The target is a bacterial DNA-binding protein, or possibly one domain of it.

Target sequence: MEILTPKEASELLKISEYTVLDYARKGKIPARKVANRWRFSKDELIGWFGAPALDILLKEAEQEYREGKTVRLWPSEQ

Starting antibody Fv, numbered sequentially along each chain: VH: QVQLVQSGAEVKKPGASVKVSCKASGYNFLLNSAVWVRQAPGQGLEWMGDLVLINGQTFYSENFKGRVTMTRDTSTSTVYMELSSLRSEDTAVYYCARQKLFDSFLTHWGQGTLVTVSS VL: DIQMTQSPSSLSASVGDRVTITCQASQDIDIFLSWYQQKPGKAPKLLIYYADNLEDGVPSRFSGSGSGQDYTLTISSLQPEDFATYYCLQSWSSESTFGQGTKLEIK

This is the structural model for those sequences.
Amino acid sequence: MEILTPKEASELLKISEYTVLDYARKGKIPARKVANRWRFSKDELIGWFGAPALDILLKEAEQEYREGKTVRLWPSEQ
Amino acid sequence: QVQLVQSGAEVKKPGASVKVSCKASGYNFLLNSAVWVRQAPGQGLEWMGDLVLINGQTFYSENFKGRVTMTRDTSTSTVYMELSSLRSEDTAVYYCARQKLFDSFLTHWGQGTLVTVSS
Amino acid sequence: DIQMTQSPSSLSASVGDRVTITCQASQDIDIFLSWYQQKPGKAPKLLIYYADNLEDGVPSRFSGSGSGQDYTLTISSLQPEDFATYYCLQSWSSESTFGQGTKLEIK
Repeated sequence: MEILTPKEASELLKISEYTVLDYARKGKIPARKVANRWRFSKDELIGWFGAPALDILLKEAEQEYREGKTVRLWPSEQ
Repeated sequence: QVQLVQSGAEVKKPGASVKVSCKASGYNFLLNSAVWVRQAPGQGLEWMGDLVLINGQTFYSENFKGRVTMTRDTSTSTVYMELSSLRSEDTAVYYCARQKLFDSFLTHWGQGTLVTVSS
Repeated sequence: DIQMTQSPSSLSASVGDRVTITCQASQDIDIFLSWYQQKPGKAPKLLIYYADNLEDGVPSRFSGSGSGQDYTLTISSLQPEDFATYYCLQSWSSESTFGQGTKLEIK
């Protein structure tokens, strides 16, 4: 079982690390605190969305970014 | 073109249930949440709950004490809010609103559905 | 639950005035705040997201600021069409909360 940091989860989901931490705090993605740091099981993230749905999510999010549609960034993120 | 079209007005008696529908179009249904907000006559907005459309997970306001159920039908791009054990204070306009997955704000709103609970 | 307190509850102002409306959260909500405008008989409309980002199509006279527990919506030069009720929404927790609203009347 591959265990991910917030940065690695953000790369998997193609969202900001800040959004990963927000969702973890809200219980909107599977996450655990280990020694006061967030950790994510890759298998649990994929299973929580479903592999076909996750593929759709990533393709649609990436396409929206590349097409310049509504792009929303966290104010504290570069 | 993003649209959220809600079902028509309803009149209910105390103790009944109501189920309001909201049909979404113009965006990828699953890559969003549906949020329900109500407004009693002359009053402010009250957040009711959030339905994550990709997996059906729900988050409800404590104010509804387990009386609310939010569901989706992905084949028709439609979301539903059911409120049970209706009281006169549940008389309100009920709105559905779009929240893009991973965003935390409400970009588009349905036209509202008036639910009247007669005493 | 996170409570949101708006001030003032209502105000009246003249065209061209600078208007400020505030929201105070009962705890730190780290910019997870959005502002909505609602005209009578209509659904609310998003103005500002994540405290200070202007939604596309919203006039530049609207701006947002704040952090932590204190947030402000500013209209720099009030126009007749800005008559409305304004709401803030916190989205820090999984249970979001609106402020009670600020009714803006134009003289």

All structures and all changes in binding described here are computational predictions, and none has been checked by experiment.

## Design 1

Heavy L31F replaces a CDR-H1 leucine that rests against Leu57 and Glu60 on a target helix. The mutation is expected to hurt, and the starting sequence remains the parent. The phenylalanine keeps target Leu57 but leaves Glu60 and reaches Trp74 and Pro75 instead. A rigid ring probably fits this helix surface less well than the smaller leucine.

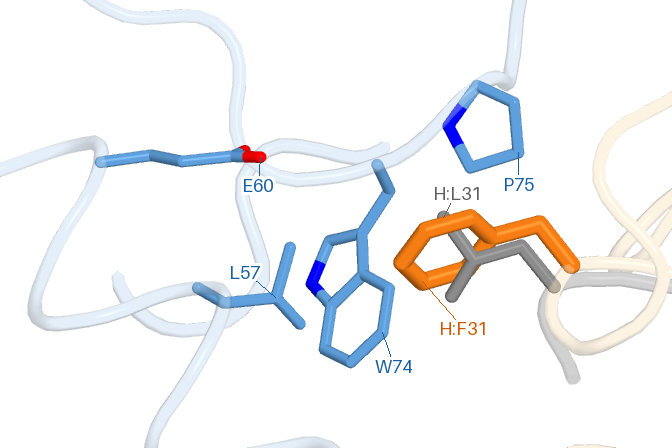
Heavy L31F is shown with target Leu57, Glu60, Trp74 and Pro75, with the old side chain in gray, the new one in orange and target residues in blue. Each close-up shows one of several predicted models, with close polar atoms joined by dashes; a bond that most other predictions lack is treated as absent in the text.

## Design 2

This design combines heavy F102Y + light Y49E. Heavy Phe102, in CDR-H3, sits among target Ile15, Thr19, Tyr23, Phe49 and Leu57 and hydrogen bonds to Tyr23 through its backbone. Light Tyr49, a framework residue, lies against target Arg72.

The modelled interface deteriorates sharply, and the parent sequence is kept. The complex cannot be placed reliably, so the new contacts are unknown. Burying a hydroxyl in a largely nonpolar pocket could be costly, as could losing the ring beside Arg72.

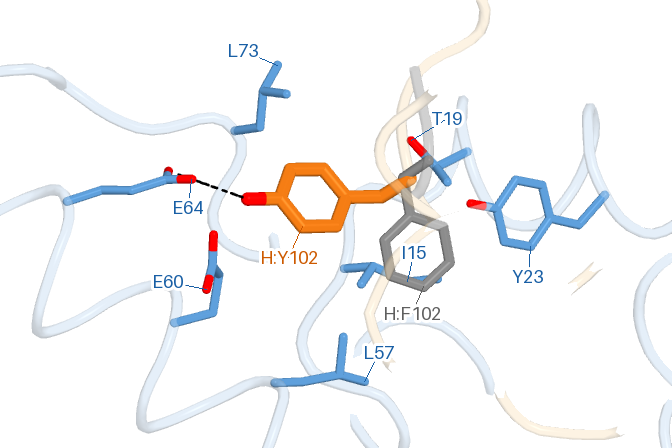
Heavy F102Y is shown with target Ile15, Thr19, Tyr23, Leu57, Glu60, Glu64 and Leu73.

## Design 3

In heavy N55I + S104T, the original CDR-H2 asparagine only grazes target Trp48, while the CDR-H3 serine hydrogen bonds to target Lys26. The pair is expected to hurt badly and is dropped. No dependable binding geometry emerges. Both new side chains branch close to the backbone, which may strain their loops, and isoleucine also removes a polar group.

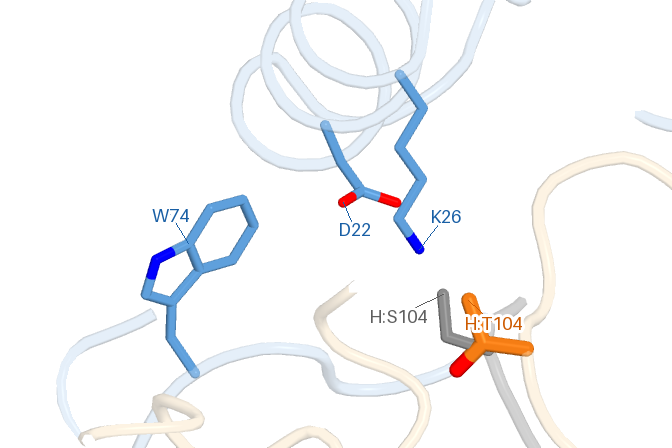
Heavy S104T is shown with target Asp22, Lys26 and Trp74.

## Design 4

Heavy F102W + light F32M alters two aromatic residues. Heavy Phe102 occupies the target pocket around Tyr23 and Phe49, and light Phe32, in CDR-L1, touches target Tyr18, Asp22 and Trp74.

The modelled interface improves, and this design becomes the parent sequence. The tryptophan retains the pocket contacts and backbone hydrogen bond and adds target Ile29, while the methionine touches only Tyr18. The gain could come from a fuller pocket or from a more adaptable side chain beside Tyr18, and this design cannot separate the two.

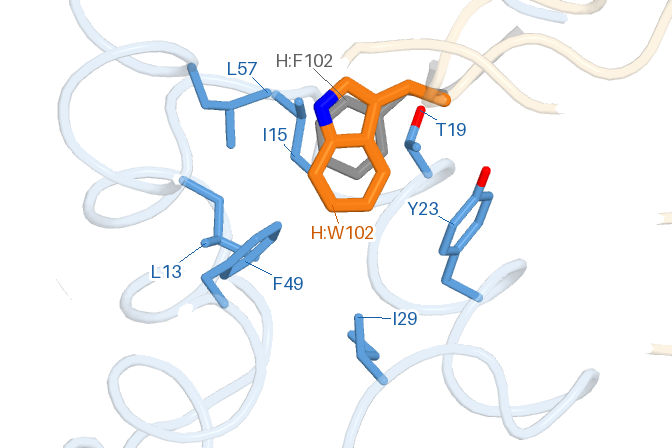
Heavy F102W is shown with target Leu13, Ile15, Thr19, Tyr23, Ile29, Phe49 and Leu57.

## Design 5

Light S93G removes a CDR-L3 side chain that makes only glancing contact with target Lys26. This is expected to hurt, so the serine stays. Glycine brushes target Arg25 and Lys26, but light Ser94 loses its packing against Lys26 and heavy Asp103 loses its salt bridge to target Arg72. The cost may be indirect, with glycine loosening a loop that positions other residues.

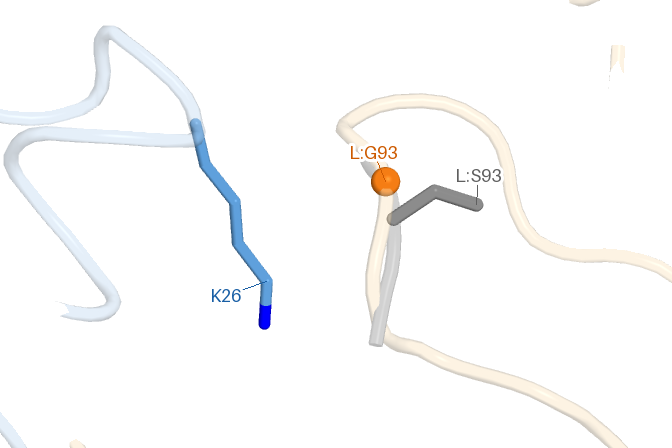
Light S93G is shown with target Lys26.

## Design 6

Light D30Y + Y50N changes CDR-L1 and CDR-L2 together. Light Asp30 hydrogen bonds to target Tyr18, with a backbone bond as well, and light Tyr50 lies against target Trp74.

The modelled interface deteriorates severely, leaving the parent sequence unchanged. The position of the antibody is too uncertain to assign contacts. Replacing a small acidic hydrogen-bond acceptor with a bulky ring may disrupt the hold on Tyr18, although the loss of aromatic surface at light position 50 could also contribute.

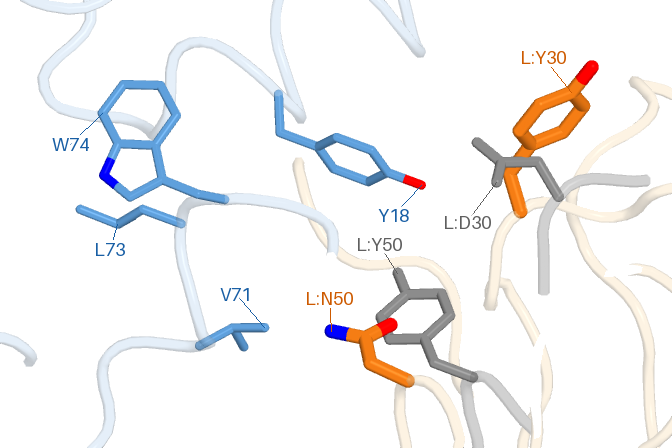
Light D30Y + Y50N is shown with target Tyr18, Val71, Leu73 and Trp74.

## Design 7

The mutations are heavy D103K + light W92F. Heavy Asp103, in CDR-H3, forms a salt bridge with target Arg72. Light Trp92, in CDR-L3, lies along target Arg25 and hydrogen bonds to it through the backbone.

Together they are expected to hurt, and neither is carried forward. The phenylalanine preserves both interactions with Arg25. The lysine leaves Arg72 for target Leu73, which light Tyr50 now also touches. Charge reversal beside an arginine is the likelier cause, though it is not tested alone.

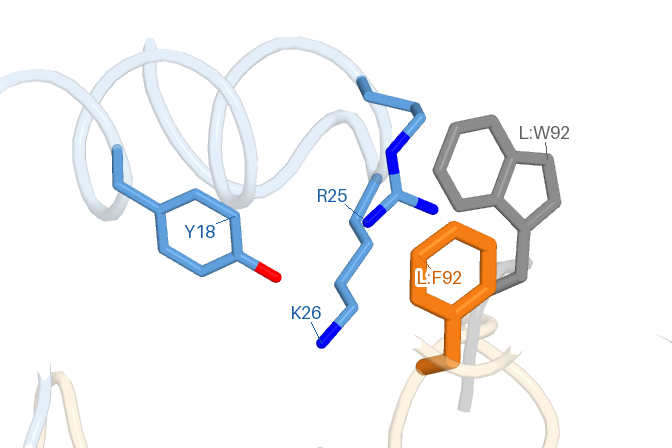
Light W92F is shown with target Tyr18, Arg25 and Lys26.

## Design 8

Heavy N55L replaces an asparagine that, in the current parent sequence, sits against target Trp48. The modelled interface deteriorates greatly, and the mutation is discarded. No reliable complex is obtained, so contacts offer no explanation. Together with the isoleucine in design 3, the result suggests that this position needs a polar group even though its neighbour on the target is aromatic.

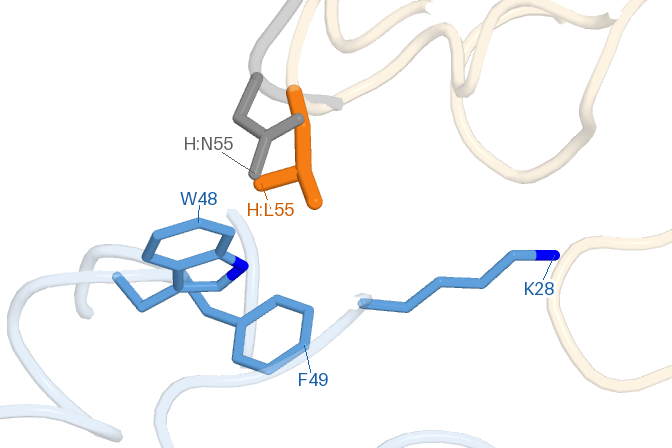
Heavy N55L is shown with target Lys28, Trp48 and Phe49.

## Design 9

Heavy N55R + W102F changes the asparagine beside target Trp48 and returns the tryptophan in the Tyr23 pocket to phenylalanine. The combination is expected to help and becomes the parent sequence, with light Met32 retained.

The arginine lies against Trp48, and the phenylalanine keeps all the tryptophan's contacts, including target Ile29. Heavy Val52 gains contact with target Lys28 and heavy Leu101 with Phe49, while heavy Leu31 leaves target Glu60 and heavy Ile54 leaves Ala53. Arginine can stack on an aromatic ring while remaining polar, which may be why it fares better than leucine, but the reversion could share the credit. The pocket does not appear to need tryptophan.

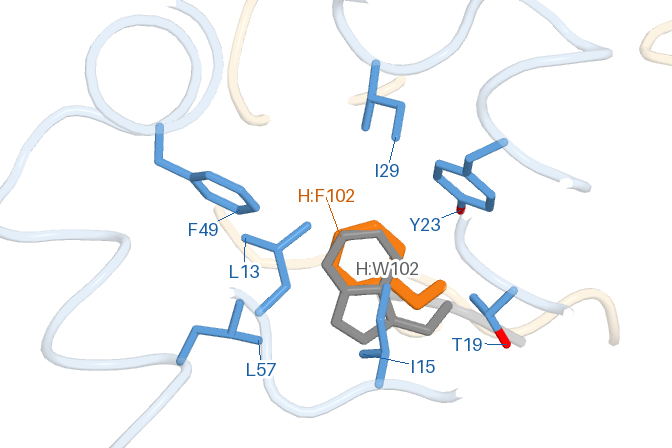
Heavy W102F is shown with target Leu13, Ile15, Thr19, Tyr23, Ile29, Phe49 and Leu57.

## Design 10

Heavy L31D + light D30T alters a leucine now resting on target Ile56 and Leu57 and the aspartate that hydrogen bonds to target Tyr18. This pair is expected to hurt substantially and is not kept. The model gives no trustworthy arrangement of the complex. A carboxylate is a poor match for an aliphatic helix face, and threonine may be unable to reproduce the bonding to Tyr18, so either could be responsible.

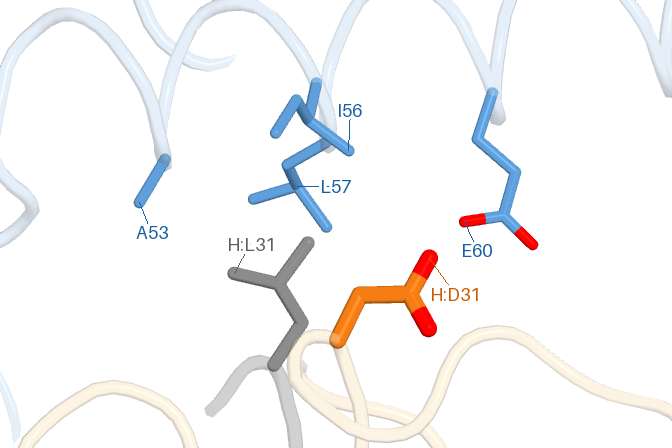
Heavy L31D is shown with target Ala53, Ile56, Leu57 and Glu60.

## Design 11

Heavy V52I enlarges a CDR-H2 valine that touches target Lys28. The modelled interface is essentially unchanged in quality, and the valine stays. Isoleucine keeps Lys28 and also reaches target Trp48. There seems to be room for the extra carbon, but the added contact brings no evident benefit.

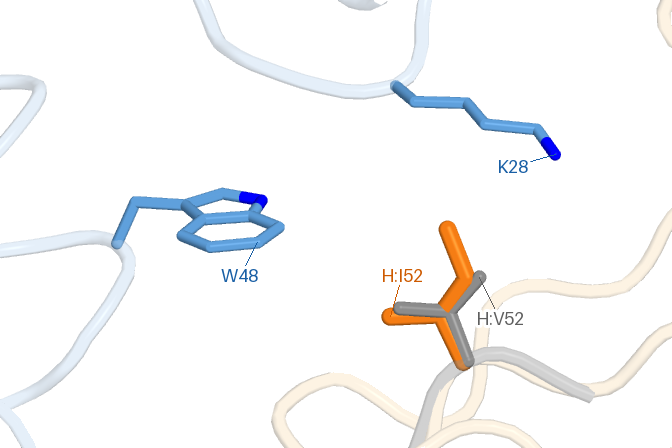
Heavy V52I is shown with target Lys28 and Trp48.

## Design 12

In light N53W + S93D, the original CDR-L2 asparagine contacts target Leu73, and the serine skims target Arg25 and Lys26. The mutations are expected neither to help nor to hurt, so the parent sequence stands. The tryptophan finds no stable partner, and the aspartate only grazes Lys26 without forming a salt bridge. Both positions probably lie too near the edge of the interface to exploit the added bulk or charge.

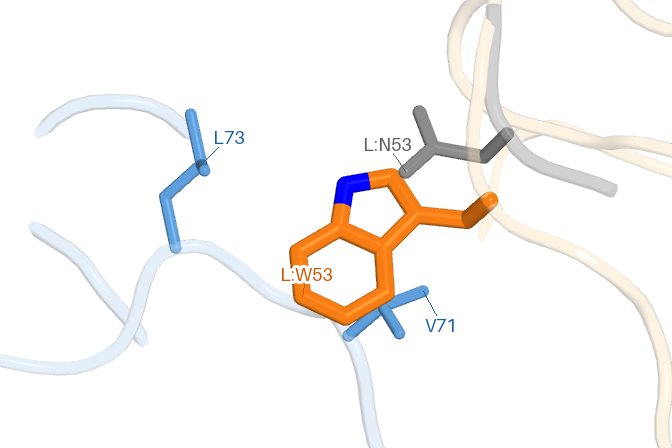
Light N53W is shown with target Val71 and Leu73.

## Design 13

Light N53L + S94E changes the same asparagine beside target Leu73 and a CDR-L3 serine in slight contact with target Lys26. Here the modelled interface deteriorates, and both mutations are set aside. The leucine makes only marginal contact with Leu73, and the glutamate gains no salt bridge to Lys26. Since design 12 gives up the Leu73 contact without a net cost, these contacts do not readily explain the decline.

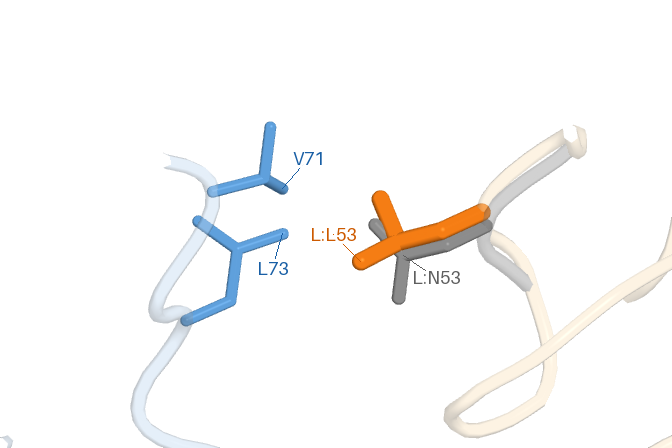
Light N53L is shown with target Val71 and Leu73.

## Design 14

Heavy S33E replaces a CDR-H1 serine that has no persistent contact with the target. The mutation is expected to help and is carried into the parent sequence. The glutamate hydrogen bonds to target Tyr23 and forms a salt bridge with target Lys28, while heavy Val52 gains contact with target Trp48. The longer acidic side chain probably reaches polar partners that serine cannot, and because it is the only mutation, the predicted gain can be assigned to it.

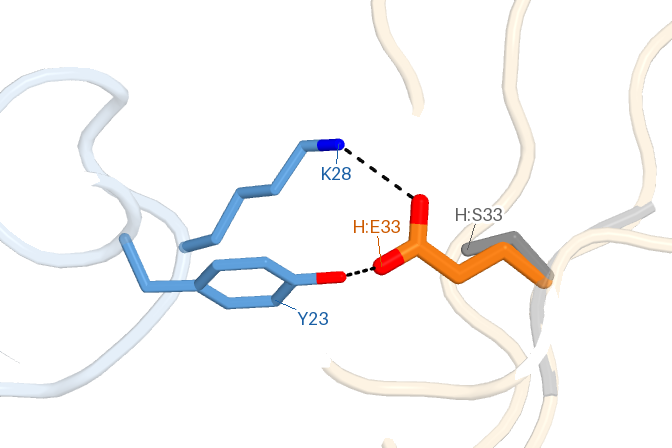
Heavy S33E is shown with target Tyr23 and Lys28.

## Design 15

Light D30E + Y50K lengthens the acid bonded to target Tyr18 and replaces a tyrosine that now rests on target Leu73. The modelled interface neither improves nor deteriorates appreciably, and the parent sequence is retained.

The glutamate keeps only the backbone hydrogen bond to Tyr18, the lysine has no lasting contact, and heavy Asp103 loses its salt bridge to target Arg72. These interactions may therefore be less important than they look. The contrast with designs 6 and 10 hints that an acid suits light position 30, although each of these designs includes a second mutation.

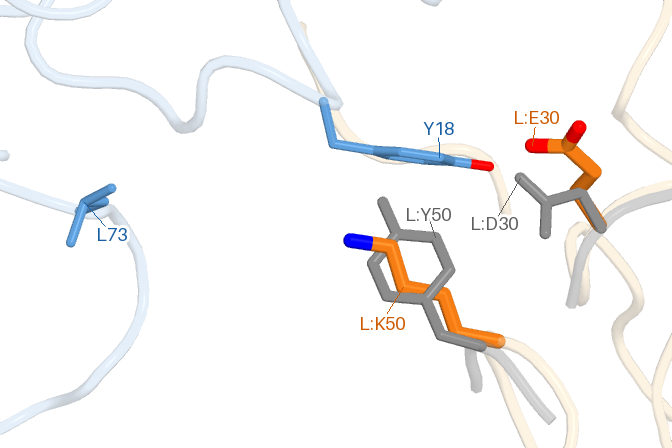
Light D30E + Y50K is shown with target Tyr18 and Leu73.

## Design 16

This design carries heavy L101I + light Y50W. Heavy Leu101, in CDR-H3, contacts target Tyr23 and Phe49, and light Tyr50 contacts target Leu73. Little change in binding is expected, and neither mutation is adopted. The isoleucine keeps the leucine's partners and adds target Trp48, while the tryptophan shifts to target Arg72 and Trp74. Each preserves the character of its side chain and probably trades one adequate fit for another.

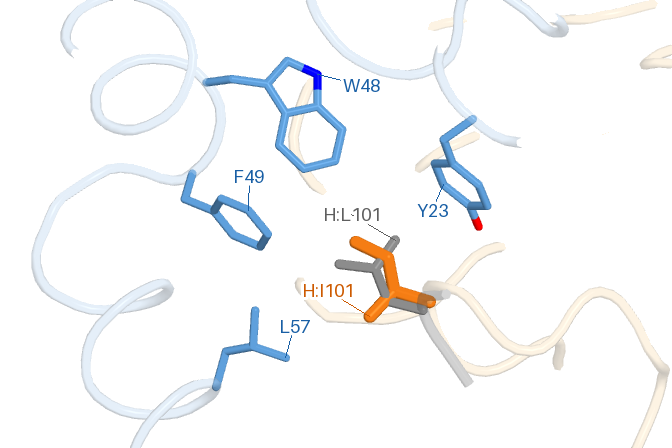
Heavy L101I is shown with target Tyr23, Trp48, Phe49 and Leu57.

## Design 17

Light W92F, on its own, replaces the tryptophan that lies along target Arg25 and bonds to it through the backbone. The modelled interface holds steady, and the parent sequence is kept. Phenylalanine maintains both interactions, so the smaller ring appears sufficient. Although the parent sequence has since changed, this points to heavy D103K as the harmful mutation in design 7.

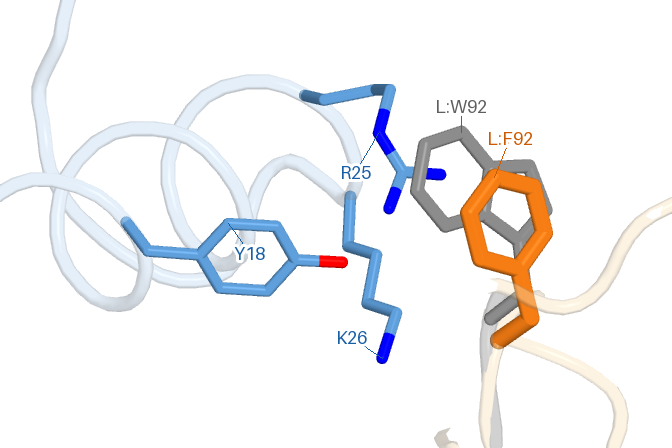
Light W92F is shown with target Tyr18, Arg25 and Lys26.

## Best design and what the predictions favor

Design 14 is the best overall, differing from the start by heavy S33E + heavy N55R + light F32M. It is predicted to bind far better than the starting antibody, with moderate confidence in the modelled interface.

Its sequence is: VH: QVQLVQSGAEVKKPGASVKVSCKASGYNFLLNEAVWVRQAPGQGLEWMGDLVLIRGQTFYSENFKGRVTMTRDTSTSTVYMELSSLRSEDTAVYYCARQKLFDSFLTHWGQGTLVTVSS VL: DIQMTQSPSSLSASVGDRVTITCQASQDIDIMLSWYQQKPGKAPKLLIYYADNLEDGVPSRFSGSGSGQDYTLTISSLQPEDFATYYCLQSWSSESTFGQGTKLEIK

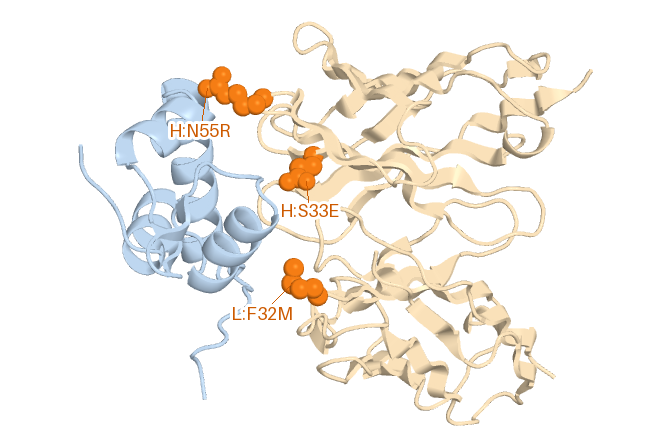
The whole final complex is shown with the target in pale blue, the antibody in pale orange and side chains that differ from the start as orange spheres.

The predictions favor a nonpolar core bordered by well-placed charges. Heavy position 102 suits phenylalanine or tryptophan in the target pocket formed by Ile15, Thr19, Tyr23, Phe49 and Leu57. Aliphatic residues at heavy 31, 52, 54 and 101 cover the surrounding surface, including target Trp48, Phe49, Ile56 and Leu57. Heavy 55 appears to need a polar side chain, such as arginine, against Trp48.

The clearest single gain is glutamate at heavy 33, which bonds to target Tyr23 and joins heavy Asp50 at target Lys28. Heavy Asp103 pairs with target Arg72, and heavy Lys100 with target Glu64. On the light chain, the favored arrangement has an acid at 30 and methionine at 32 beside target Tyr18, an aromatic ring at 92 along target Arg25, and a backbone hydrogen bond from 91 to target Lys26.

The predictions argue against phenylalanine at heavy 31, leucine at heavy 55 and glycine at light 93. Evidence from paired mutations also counsels against aspartate at heavy 31, isoleucine at heavy 55, tyrosine at heavy 102, lysine at heavy 103, and tyrosine or threonine at light 30. Extra bulk or charge at the edge of the interface brings no predicted benefit in these designs.